The site on Immunity protein 10, from Pseudomonadota, poses a mixed chemical problem. Its strands expose aromatic and aliphatic side chains among many acidic ones, so a binder has to cover a greasy surface while accommodating the carboxylates in and around it. Every structure and outcome here is computed, and no affinity has been measured.

Target sequence: MKLEFIANDVNYFFEDGIHILGFADNANEPQEYVIFERSIEFDEQDRKLGQDTYFVEVCADGSAGYGGIRLVSFLAGTLKIEFEEDAKWCGELSFIQIDIQLIKDYGRIKDWLLAIFSKTDTLVEFESGKLL

Starting binder, a 73-residue minibinder: RRRPPGARNRVYFRLGGEDLVLRLERSGDSSRARIAPGAPSPAPAWIPLAFLNRFRPFLSEPDFRRIEDAIRR

Computed backbone of the complex, before any changes:
């Protein structure tokens, strides 16, 4: 199953030691959205529960969980997110594609994606297929 | 449900001219929602609304709606 939408709102902020990055189809009452969250610190409970990584929420239907993304690709104004086959929390969702061509500052978005996914097992791809 | 999923266990909102925070407070194996003095937040309303949905198991319907309405303003 696939989720595809056009993001007209992209927001990043850092609160309480947590990086928060949101993509939404609109800024008022989004029907389709994705929120990524990454804490800069993890405690022992987080490590025991496998919560010492990023967290993802997909739309209001309650698909949310820790980790499970194999590849994040941000190319030519399109963000693609491919899930691991064994990711439990995403149900039948296999990937997300977000068109963010209305957002012109790719450098900021690249930095925000790295704040979420750096130092994890998730592969991050920018531009002509380079992997990080 | 003992705590909301995700790293964010707080919802910042403004009600009656006061900056407040809804947070999950843990005691042993249980959790409860609590409102305390907060701070302004730069987040657009749809983000704290998404976070508020994580608190549904810990709030009465009237309390949920009061906070929801405050965020939408």
């Amino acid at each position: 199953m696939k989720l595809e939408f056009i993001a007209n709102d992209v927001n990043y902020f850092f609160e309480d030691g947590i990086h928060i990055l949101g993509f939404a189809d609109n800024a008022n009452e989004p029907q389709e959205y994705v929120i990524f969250e990454r804490s800069i610190e993890f405690d022992e409970q987080d490590r025991k529960l496998g919560q010492d990584t990023y967290f993802v929420e997909v739309c209001a239907d309650g698909s949310a969980g820790y980790g499970g993304i194999r590849l994040v690709s941000f190319l030519a104004g399109t963000l693609k997110i491919e899930f691991e086959e064994d990711a439990k929390w995403c149900g039948e969702l296999s990937f997300i594609q977000i068109d963010i061509q209305l957002i012109k500052d790719y450098g900021r978005i690249k930095d925000w994606l790295l704040a979420i996914f750096s130092k994890t097992d998730t592969l991050v791809e920018f531009e002509s297929g380079k992997l990080l | 449900r003992r705590r909301p999923p995700g790293a964010r266990n707080r919802v910042y909102f403004r009600l009656g001219g006061e900056d407040l925070v809804l947070r999950l407070e843990r005691s042993g194996d249980s959790s409860r929602a609590r409102i305390a003095p907060g701070a302004p937040s730069p987040a657009p309303a749809w983000i704290p609304l998404a976070f508020l949905n994580r608190f549904r198991p810990f709030l009465s319907e009237p309390d949920f709606r009061r906070i929801e309405d405050a965020i939408r303003r």

The binder meets the site mainly through its N-terminal loop, its first helix and the loop leading into that helix. Changes are always made to the binder, and each mutant is built on and compared with the baseline, the best design up to that point.

## Mutant 1

Ala7→Leu, Pro42→Ile and Phe51→Glu alter residues that touch the target's Ile18 and Glu37, its Phe13, and its Ile20, Ile35 and Glu37, respectively. Predicted binding deteriorates sharply. No reliable pose emerges, but a plausible culprit is Glu51, which would put a negative charge beside isoleucines and another carboxylate.

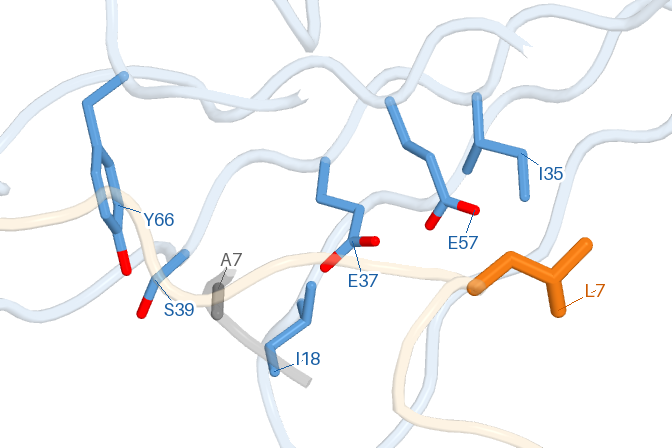
Ala7→Leu laid onto the baseline pose near target Ile18, Glu37 and Tyr66, with the old side chain gray, the new one orange and target residues blue. Only one of the repeated predictions is pictured each time, with dashes for its possible hydrogen bonds; the text goes by what most predictions agree on, which may be fewer bonds.

## Mutant 2

Arg3→Pro, Pro5→Ala and Ala43→Glu replace a salt bridge to target Asp46 and packing against target Phe55 and Phe13. This binder is predicted to underperform the baseline badly, and cannot be placed with confidence. Removing a positive charge while adding a negative one may suit the acidic site poorly.

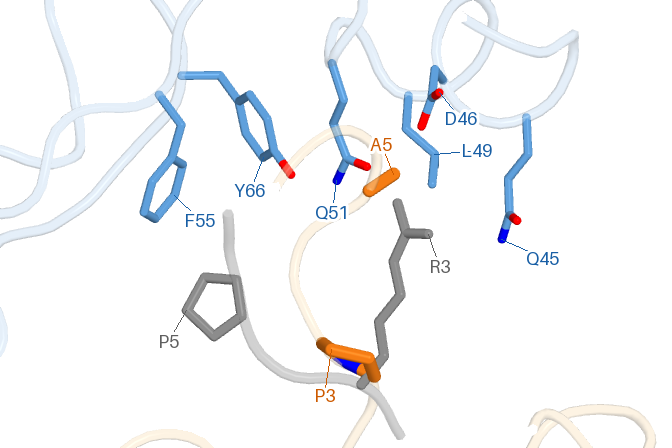
Arg3→Pro and Pro5→Ala laid onto the baseline pose near target Asp46 and Phe55.

## Mutant 3

Pro44→Phe and Ala50→Leu enlarge residues resting on target Asn11 and Tyr33, while Arg72→Lys alters the salt-bridge partner of target Glu29. The mutant is expected to bind far less tightly than the baseline. Its docking is uncertain, so crowding by the larger side chains is only a guess.

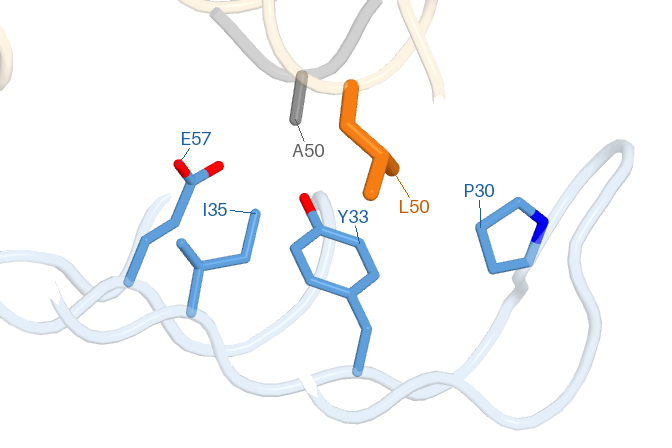
Ala50→Leu beside target Pro30, Tyr33, Ile35 and Glu57.

## Mutant 4

The changes are Arg8→Tyr, Pro44→Tyr and Arg54→Asn. Arg8 pairs with target Glu15 and Asp16, Pro44 lies on target Asn11, and Arg54 pairs with target Glu37 and Glu57. Against the baseline, this mutant loses heavily on predicted affinity. The model settles on no convincing complex, perhaps because neither arginine's replacement can form salt bridges.

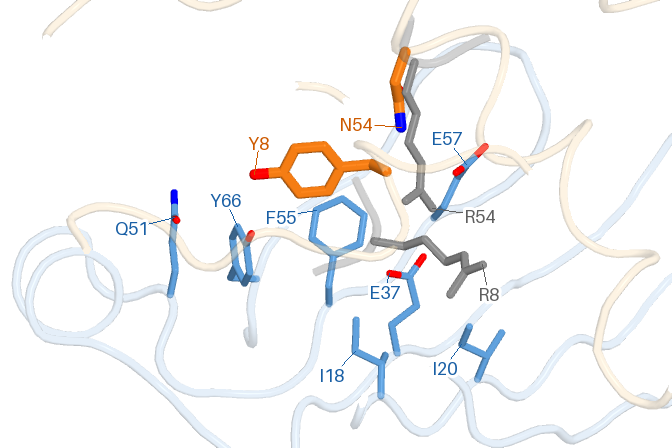
Arg8→Tyr and Arg54→Asn laid onto the baseline pose near target Ile20, Glu37 and Glu57.

## Mutant 5

Arg8→Lys alters the residue that bridges to target Glu15 and Asp16 and packs against target Ile20. It comes with Phe55→Leu, at a binder position with no regular target contact. The mutant looks like an improvement in the model and becomes the baseline.

Lys8 keeps those interactions and the backbone hydrogen bond to target Glu37, and adds packing on target Ile18. Binder Ala7 gains a backbone hydrogen bond to target Tyr66, while Phe51 leaves target Ile35. Lysine's flexible chain may fit the isoleucines better, though Leu55 could contribute indirectly.

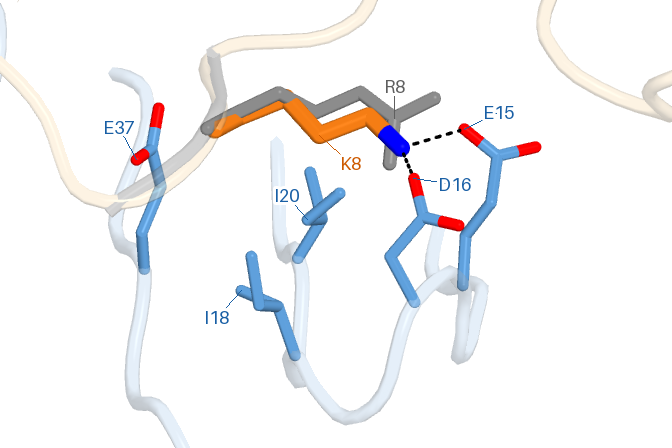
Arg8→Lys among target Glu15, Asp16, Ile18, Ile20 and Glu37.

## Mutant 6

Ala7→Gly trims a residue touching target Ile18, Glu37 and Tyr66, and Phe51→Met replaces a ring lying on target Ile20. Predicted binding remains comparable, so the baseline stays. Gly7 keeps only the backbone bond to Tyr66, Met51 still covers Ile20, and binder Arg54 adds packing on target Glu57. A flexible hydrophobic chain seems able to stand in for the ring.

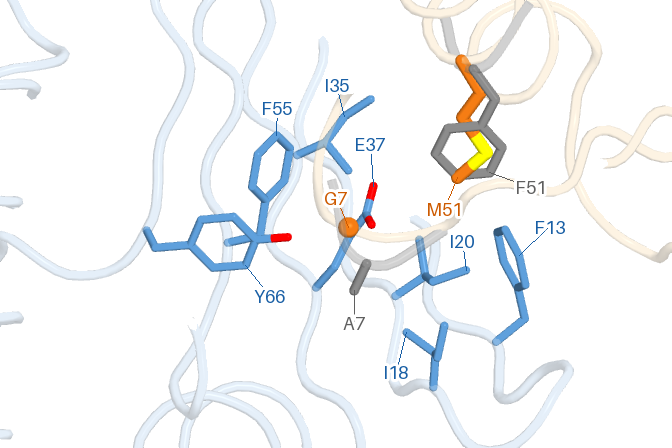
Ala7→Gly and Phe51→Met near target Ile18, Ile20 and Tyr66.

## Mutant 7

This mutant combines Ala43→Gly, Trp46→Leu and Ile47→Lys. Ala43 and Ile47 touch target Phe13. Trp46 hydrogen-bonds to target Asp9 and packs against target Gly22, Phe23, Ala24, Ala27, Pro30, Tyr33 and Ile35. In the prediction, the binder falls far short of the baseline and has no dependable pose. Leucine lacks the indole's breadth and hydrogen-bond donor, and Lys47 would bring charge to a greasy patch; either could be responsible.

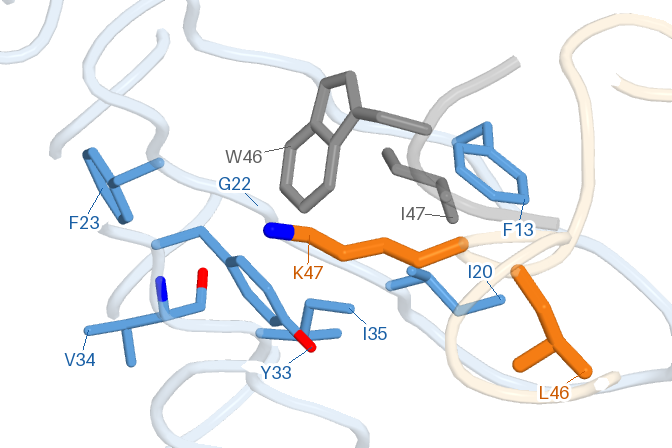
Trp46→Leu and Ile47→Lys laid onto the baseline pose near target Phe13, Gly22, Tyr33 and Ile35.

## Mutant 8

Arg1→Trp changes a residue with no lasting target contact, and Ala50→Tyr one that only grazes target Tyr33, Ile35 and Glu57. The mutant is expected to bind less tightly than the baseline.

Tyr50 packs against those residues and hydrogen-bonds to target Glu37 and Glu57, and Trp1 makes a backbone bond to target Gln45. However, binder Ala7, Lys8 and Pro42 lose contacts with target Tyr66, Glu15 and Phe13, respectively. The added bulk may buy local contacts at the expense of the wider fit.

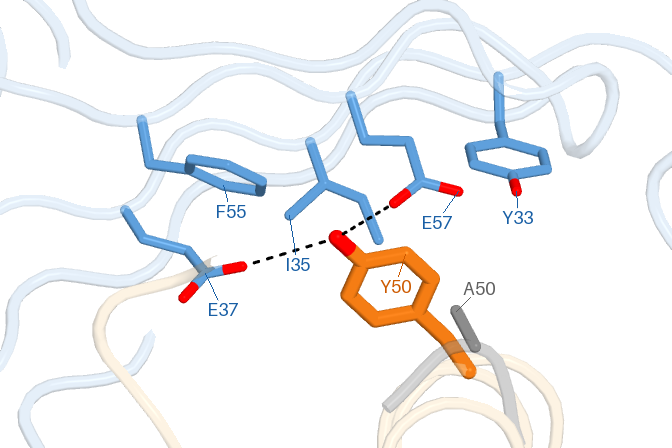
Ala50→Tyr among target Tyr33, Ile35, Glu37 and Glu57.

## Mutant 9

Pro44→Asn, Trp46→Tyr and Phe51→Ile alter the contact with target Asn11, the broad patch beside target Asp9, and the packing on target Ile20. On computed affinity, the mutant loses to the baseline by a wide margin. No trustworthy pose is found. Tyrosine may not reproduce the indole's shape and hydrogen-bond geometry, but the other changes cloud that reading.

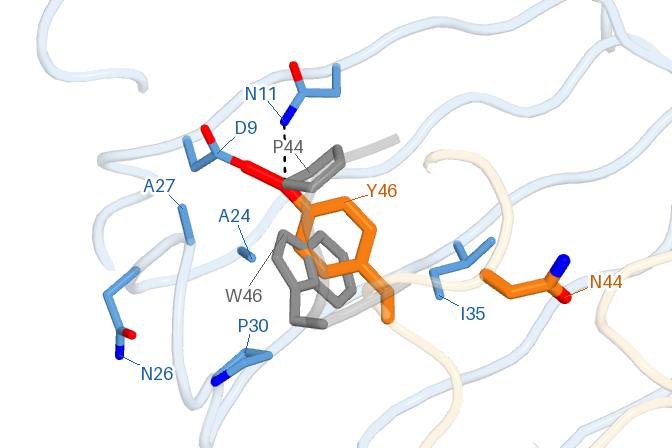
Trp46→Tyr and Pro44→Asn near target Asp9, Asn11, Ala24 and Pro30.

## Mutant 10

The changes are Pro5→Ala, Ala7→Arg and Lys8→Asn. Pro5 brushes target Phe55, Ala7 touches target Ile18, Glu37 and Tyr66, and Lys8 pairs with target Glu15 and Asp16. The modelled result looks like a step backward. Arg7 gains a salt bridge to target Asp46, but Asn8, though still packed on the isoleucines, loses both acidic partners. Charge at position 7 apparently does not replace charge at position 8.

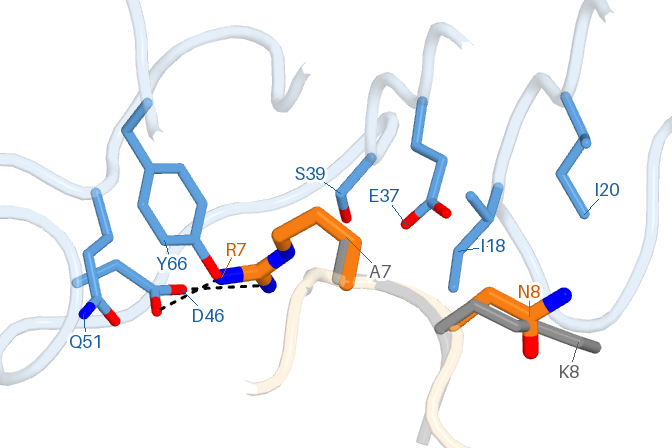
Ala7→Arg and Lys8→Asn near target Ile18, Ile20, Glu37 and Asp46.

## Mutant 11

Arg3→Lys, Ser27→Glu and Arg73→Gln all affect residues with no consistent target contact in the current baseline. Predicted binding improves, and all three changes are carried forward. Lys3 forms a salt bridge with target Glu57, packs on target Ala60 and Ala64, and hydrogen-bonds to the backbone of target Cys59 and Ala60. Glu27 and Gln73 stay clear of the target, so the newly anchored loop is the likeliest explanation.

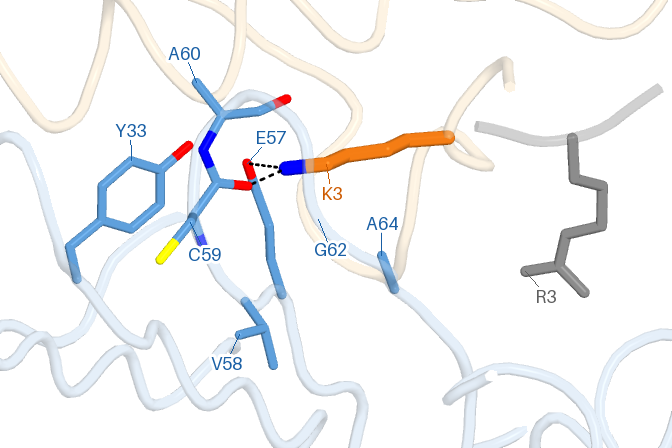
Arg3→Lys near target Glu57, Cys59, Ala60 and Ala64, with the old binder laid onto the new pose.

## Mutant 12

Lys3→Arg reverses the change at the residue now paired with target Glu57. Gly6→Val replaces a glycine whose backbone bonds to target Tyr66, and Pro48→Lys lies outside the interface. This binder is predicted to outperform the baseline and takes its place.

Arg3 now bridges to target Asp43 and Asp46, and Val6 packs among target Ser39, Phe42, Asp46, Gln51 and Tyr66. Binder Ala7 trades target Ile18 and Glu37 for target Phe55, and Ile47 gains target Ile35. Valine probably fills space that glycine leaves empty, although its effect is not isolated.

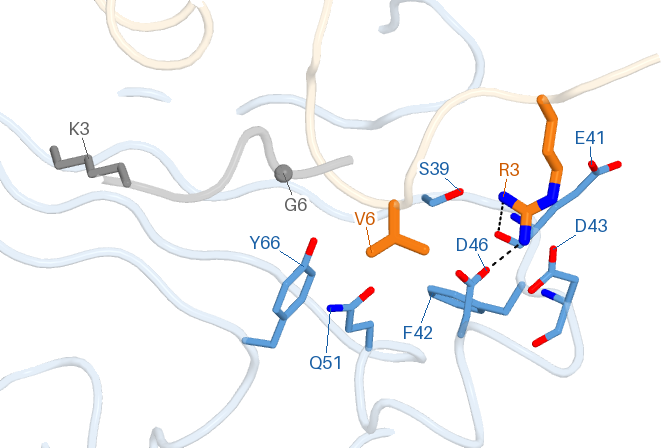
Lys3→Arg and Gly6→Val near target Phe42, Asp43, Asp46 and Tyr66, with the old binder laid onto the new pose.

## Mutant 13

The changes are Arg2→Lys, Arg3→Tyr and Arg54→Pro. Arg2 has no stable partner, Arg3 pairs with target Asp43 and Asp46, and Arg54 pairs with target Glu37 and Glu57 while touching target Phe55. The mutant should, by prediction, bind less tightly than the baseline. None of the new residues holds the target, the pose moves, and binder Val6 leaves target Phe42 and Tyr66. Besides removing charge, Pro54 may distort its helix.

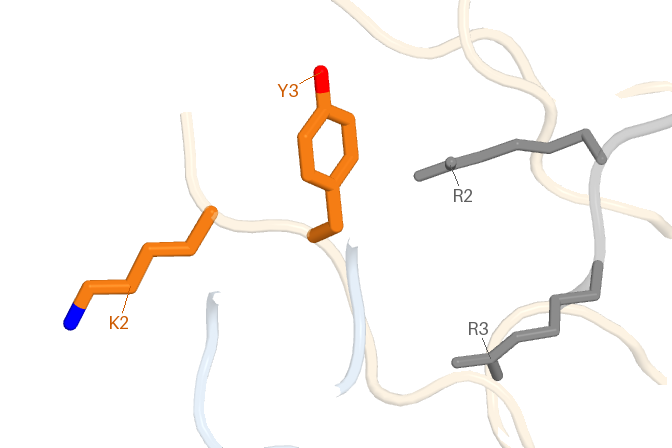
Arg2→Lys and Arg3→Tyr, with the old binder laid onto the new pose and no target residue close enough to draw.

## Mutant 14

Arg3→Ile replaces the partner of target Asp43 and Asp46. Ala7→Trp enlarges a residue on target Phe55 and Tyr66, and Ala50→Asn one that skims target Tyr33, Ile35 and Glu57. The baseline wins on predicted affinity.

Ile3 finds no partner, Trp7 adds packing on target Ile18 and Glu37, and Asn50 hydrogen-bonds to Tyr33 and Glu57. The binder shifts, however, taking Val6 off target Phe42 and Tyr66 and breaking Lys8's salt bridge to target Glu15. The larger side chains may displace their neighbours.

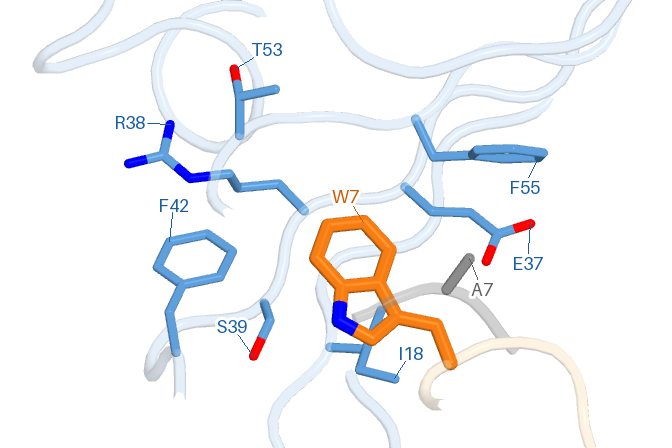
Ala7→Trp near target Ile18, Glu37, Phe42 and Phe55.

## Mutant 15

Arg3→Phe, Pro4→Leu and Pro5→Gln replace the salt bridges to target Asp43 and Asp46 and glancing contacts with target Asp16 and Ile18. Computationally this looks like a wash, and the baseline is kept. Phe3 and Leu4 merely brush target Tyr66, while Gln5 packs on Asp46. Arg3's salt bridges therefore seem dispensable, unless the neighbouring changes compensate.

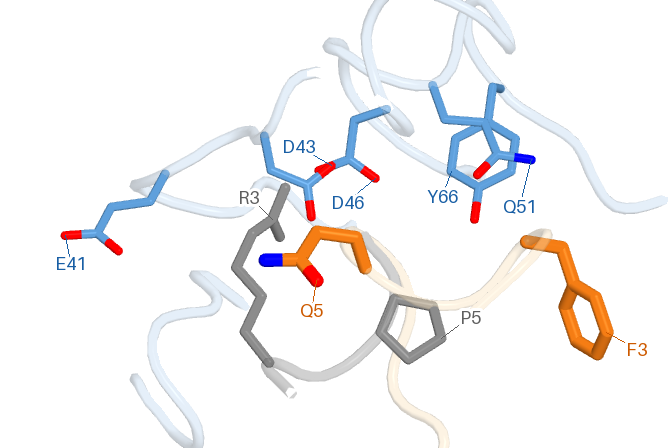
Arg3→Phe and Pro5→Gln near target Asp43, Asp46 and Tyr66, with the old binder laid onto the new pose.

## Mutant 16

Pro5→Thr and Pro44→Ala alter residues that graze target Ile18 and rest on target Asn11, while Arg54→Gln alters the partner of target Glu37 and Glu57. Predicted binding deteriorates. Thr5 and Ala44 make only faint contact, and binder Arg3 loses its aspartates. Gln54 hydrogen-bonds to Glu57, but a neutral amide is probably a poor substitute for a cation between carboxylates.

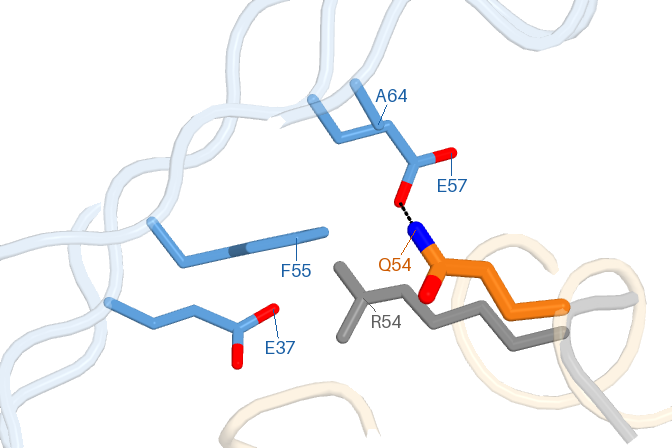
Arg54→Gln near target Glu37, Phe55 and Glu57.

## Mutant 17

The changes are Ala43→Gln, Ile47→His and Arg54→Leu. Ala43 and Ile47 cover target Phe13, Ile47 also touches target Ile35, and Arg54 bridges target Glu37 and Glu57. This binder is predicted to underperform the baseline.

Gln43 and His47 gain hydrogen bonds to target Glu15 and Asn11, but position 47 loses Ile35, and Leu54 only packs on target Phe55 and Glu57. The pose shifts and Arg3 lets go. The new polar contacts apparently cannot repay the lost salt bridges and packing.

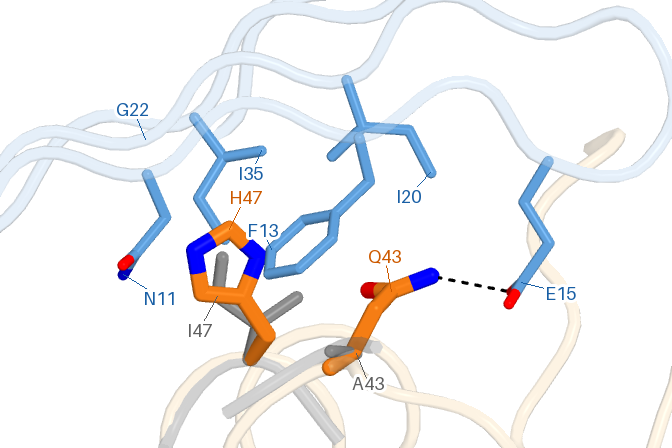
Ala43→Gln and Ile47→His near target Asn11, Phe13, Glu15 and Ile35.

## Mutant 18

Ala50→Thr, Phe51→Tyr and Arg54→Asn alter light contact with target Tyr33, Ile35 and Glu57, packing on target Phe13 and Ile20, and the bridges to target Glu37 and Glu57. The mutant is expected to bind less tightly than the baseline.

Thr50 packs on Tyr33 and Ile35, Tyr51 exchanges its packing for a hydrogen bond to Glu37, and Asn54 disengages. Binder Lys8 picks up Glu57, but Val6 leaves target Phe42 and Tyr66. The losses at positions 51 and 54 plausibly outweigh the gains.

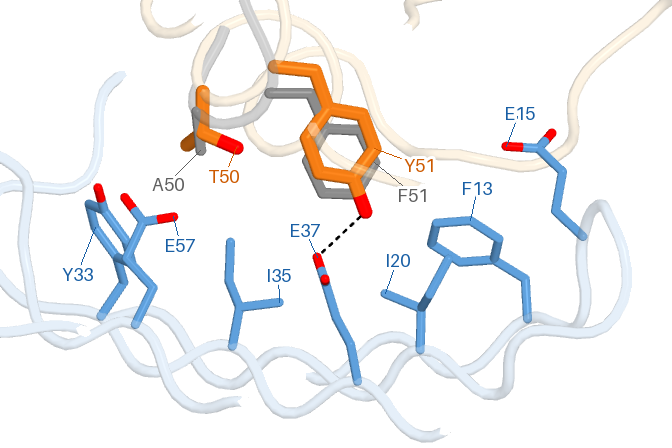
Ala50→Thr and Phe51→Tyr near target Phe13, Ile20, Tyr33 and Glu37.

## What the predictions favor

The best design is mutant 12, which has a confidently modelled interface and is predicted to bind far better than the start. It carries Gly6→Val, Arg8→Lys, Ser27→Glu, Pro48→Lys, Phe55→Leu and Arg73→Gln.

Final binder: RRRPPVAKNRVYFRLGGEDLVLRLEREGDSSRARIAPGAPSPAPAWIKLAFLNRLRPFLSEPDFRRIEDAIRQ

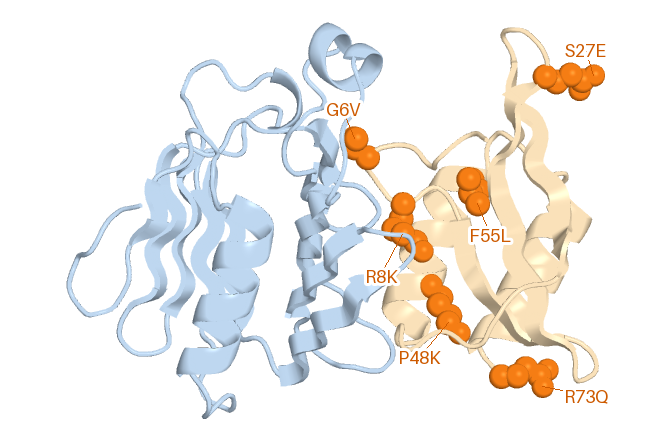
The final complex, with the target pale blue, the binder pale orange and side chains that differ from the start as orange spheres.

Every mutant combines changes, so preferences at single positions remain inferences. The predictions favor a hydrophobic core built on binder Trp46, which spans the target surface from Gly22 to Ile35 and hydrogen-bonds to target Asp9. Beside it, they favor compact residues at binder positions 42 to 44, over target Phe13 and Asn11, and nonpolar ones at 47 and 51, over target Phe13, Ile20 and Ile35. Methionine appears tolerable at 51. Valine at 6 suits the niche by target Phe42 and Tyr66.

Around this core, the predictions favor long cations: Lys8 for target Glu15 and Asp16, and Arg54 for target Glu37 and Glu57. Binder Arg10 and Arg72 add salt bridges to target Asp16 and Glu29, while positions 3 to 5 are more forgiving.

The changes to avoid, by these predictions, are replacing Trp46, neutralizing position 8 or 54, enlarging Ala7 or Ala50, and putting charged or polar groups on the hydrophobic patch, even when they bring new hydrogen bonds.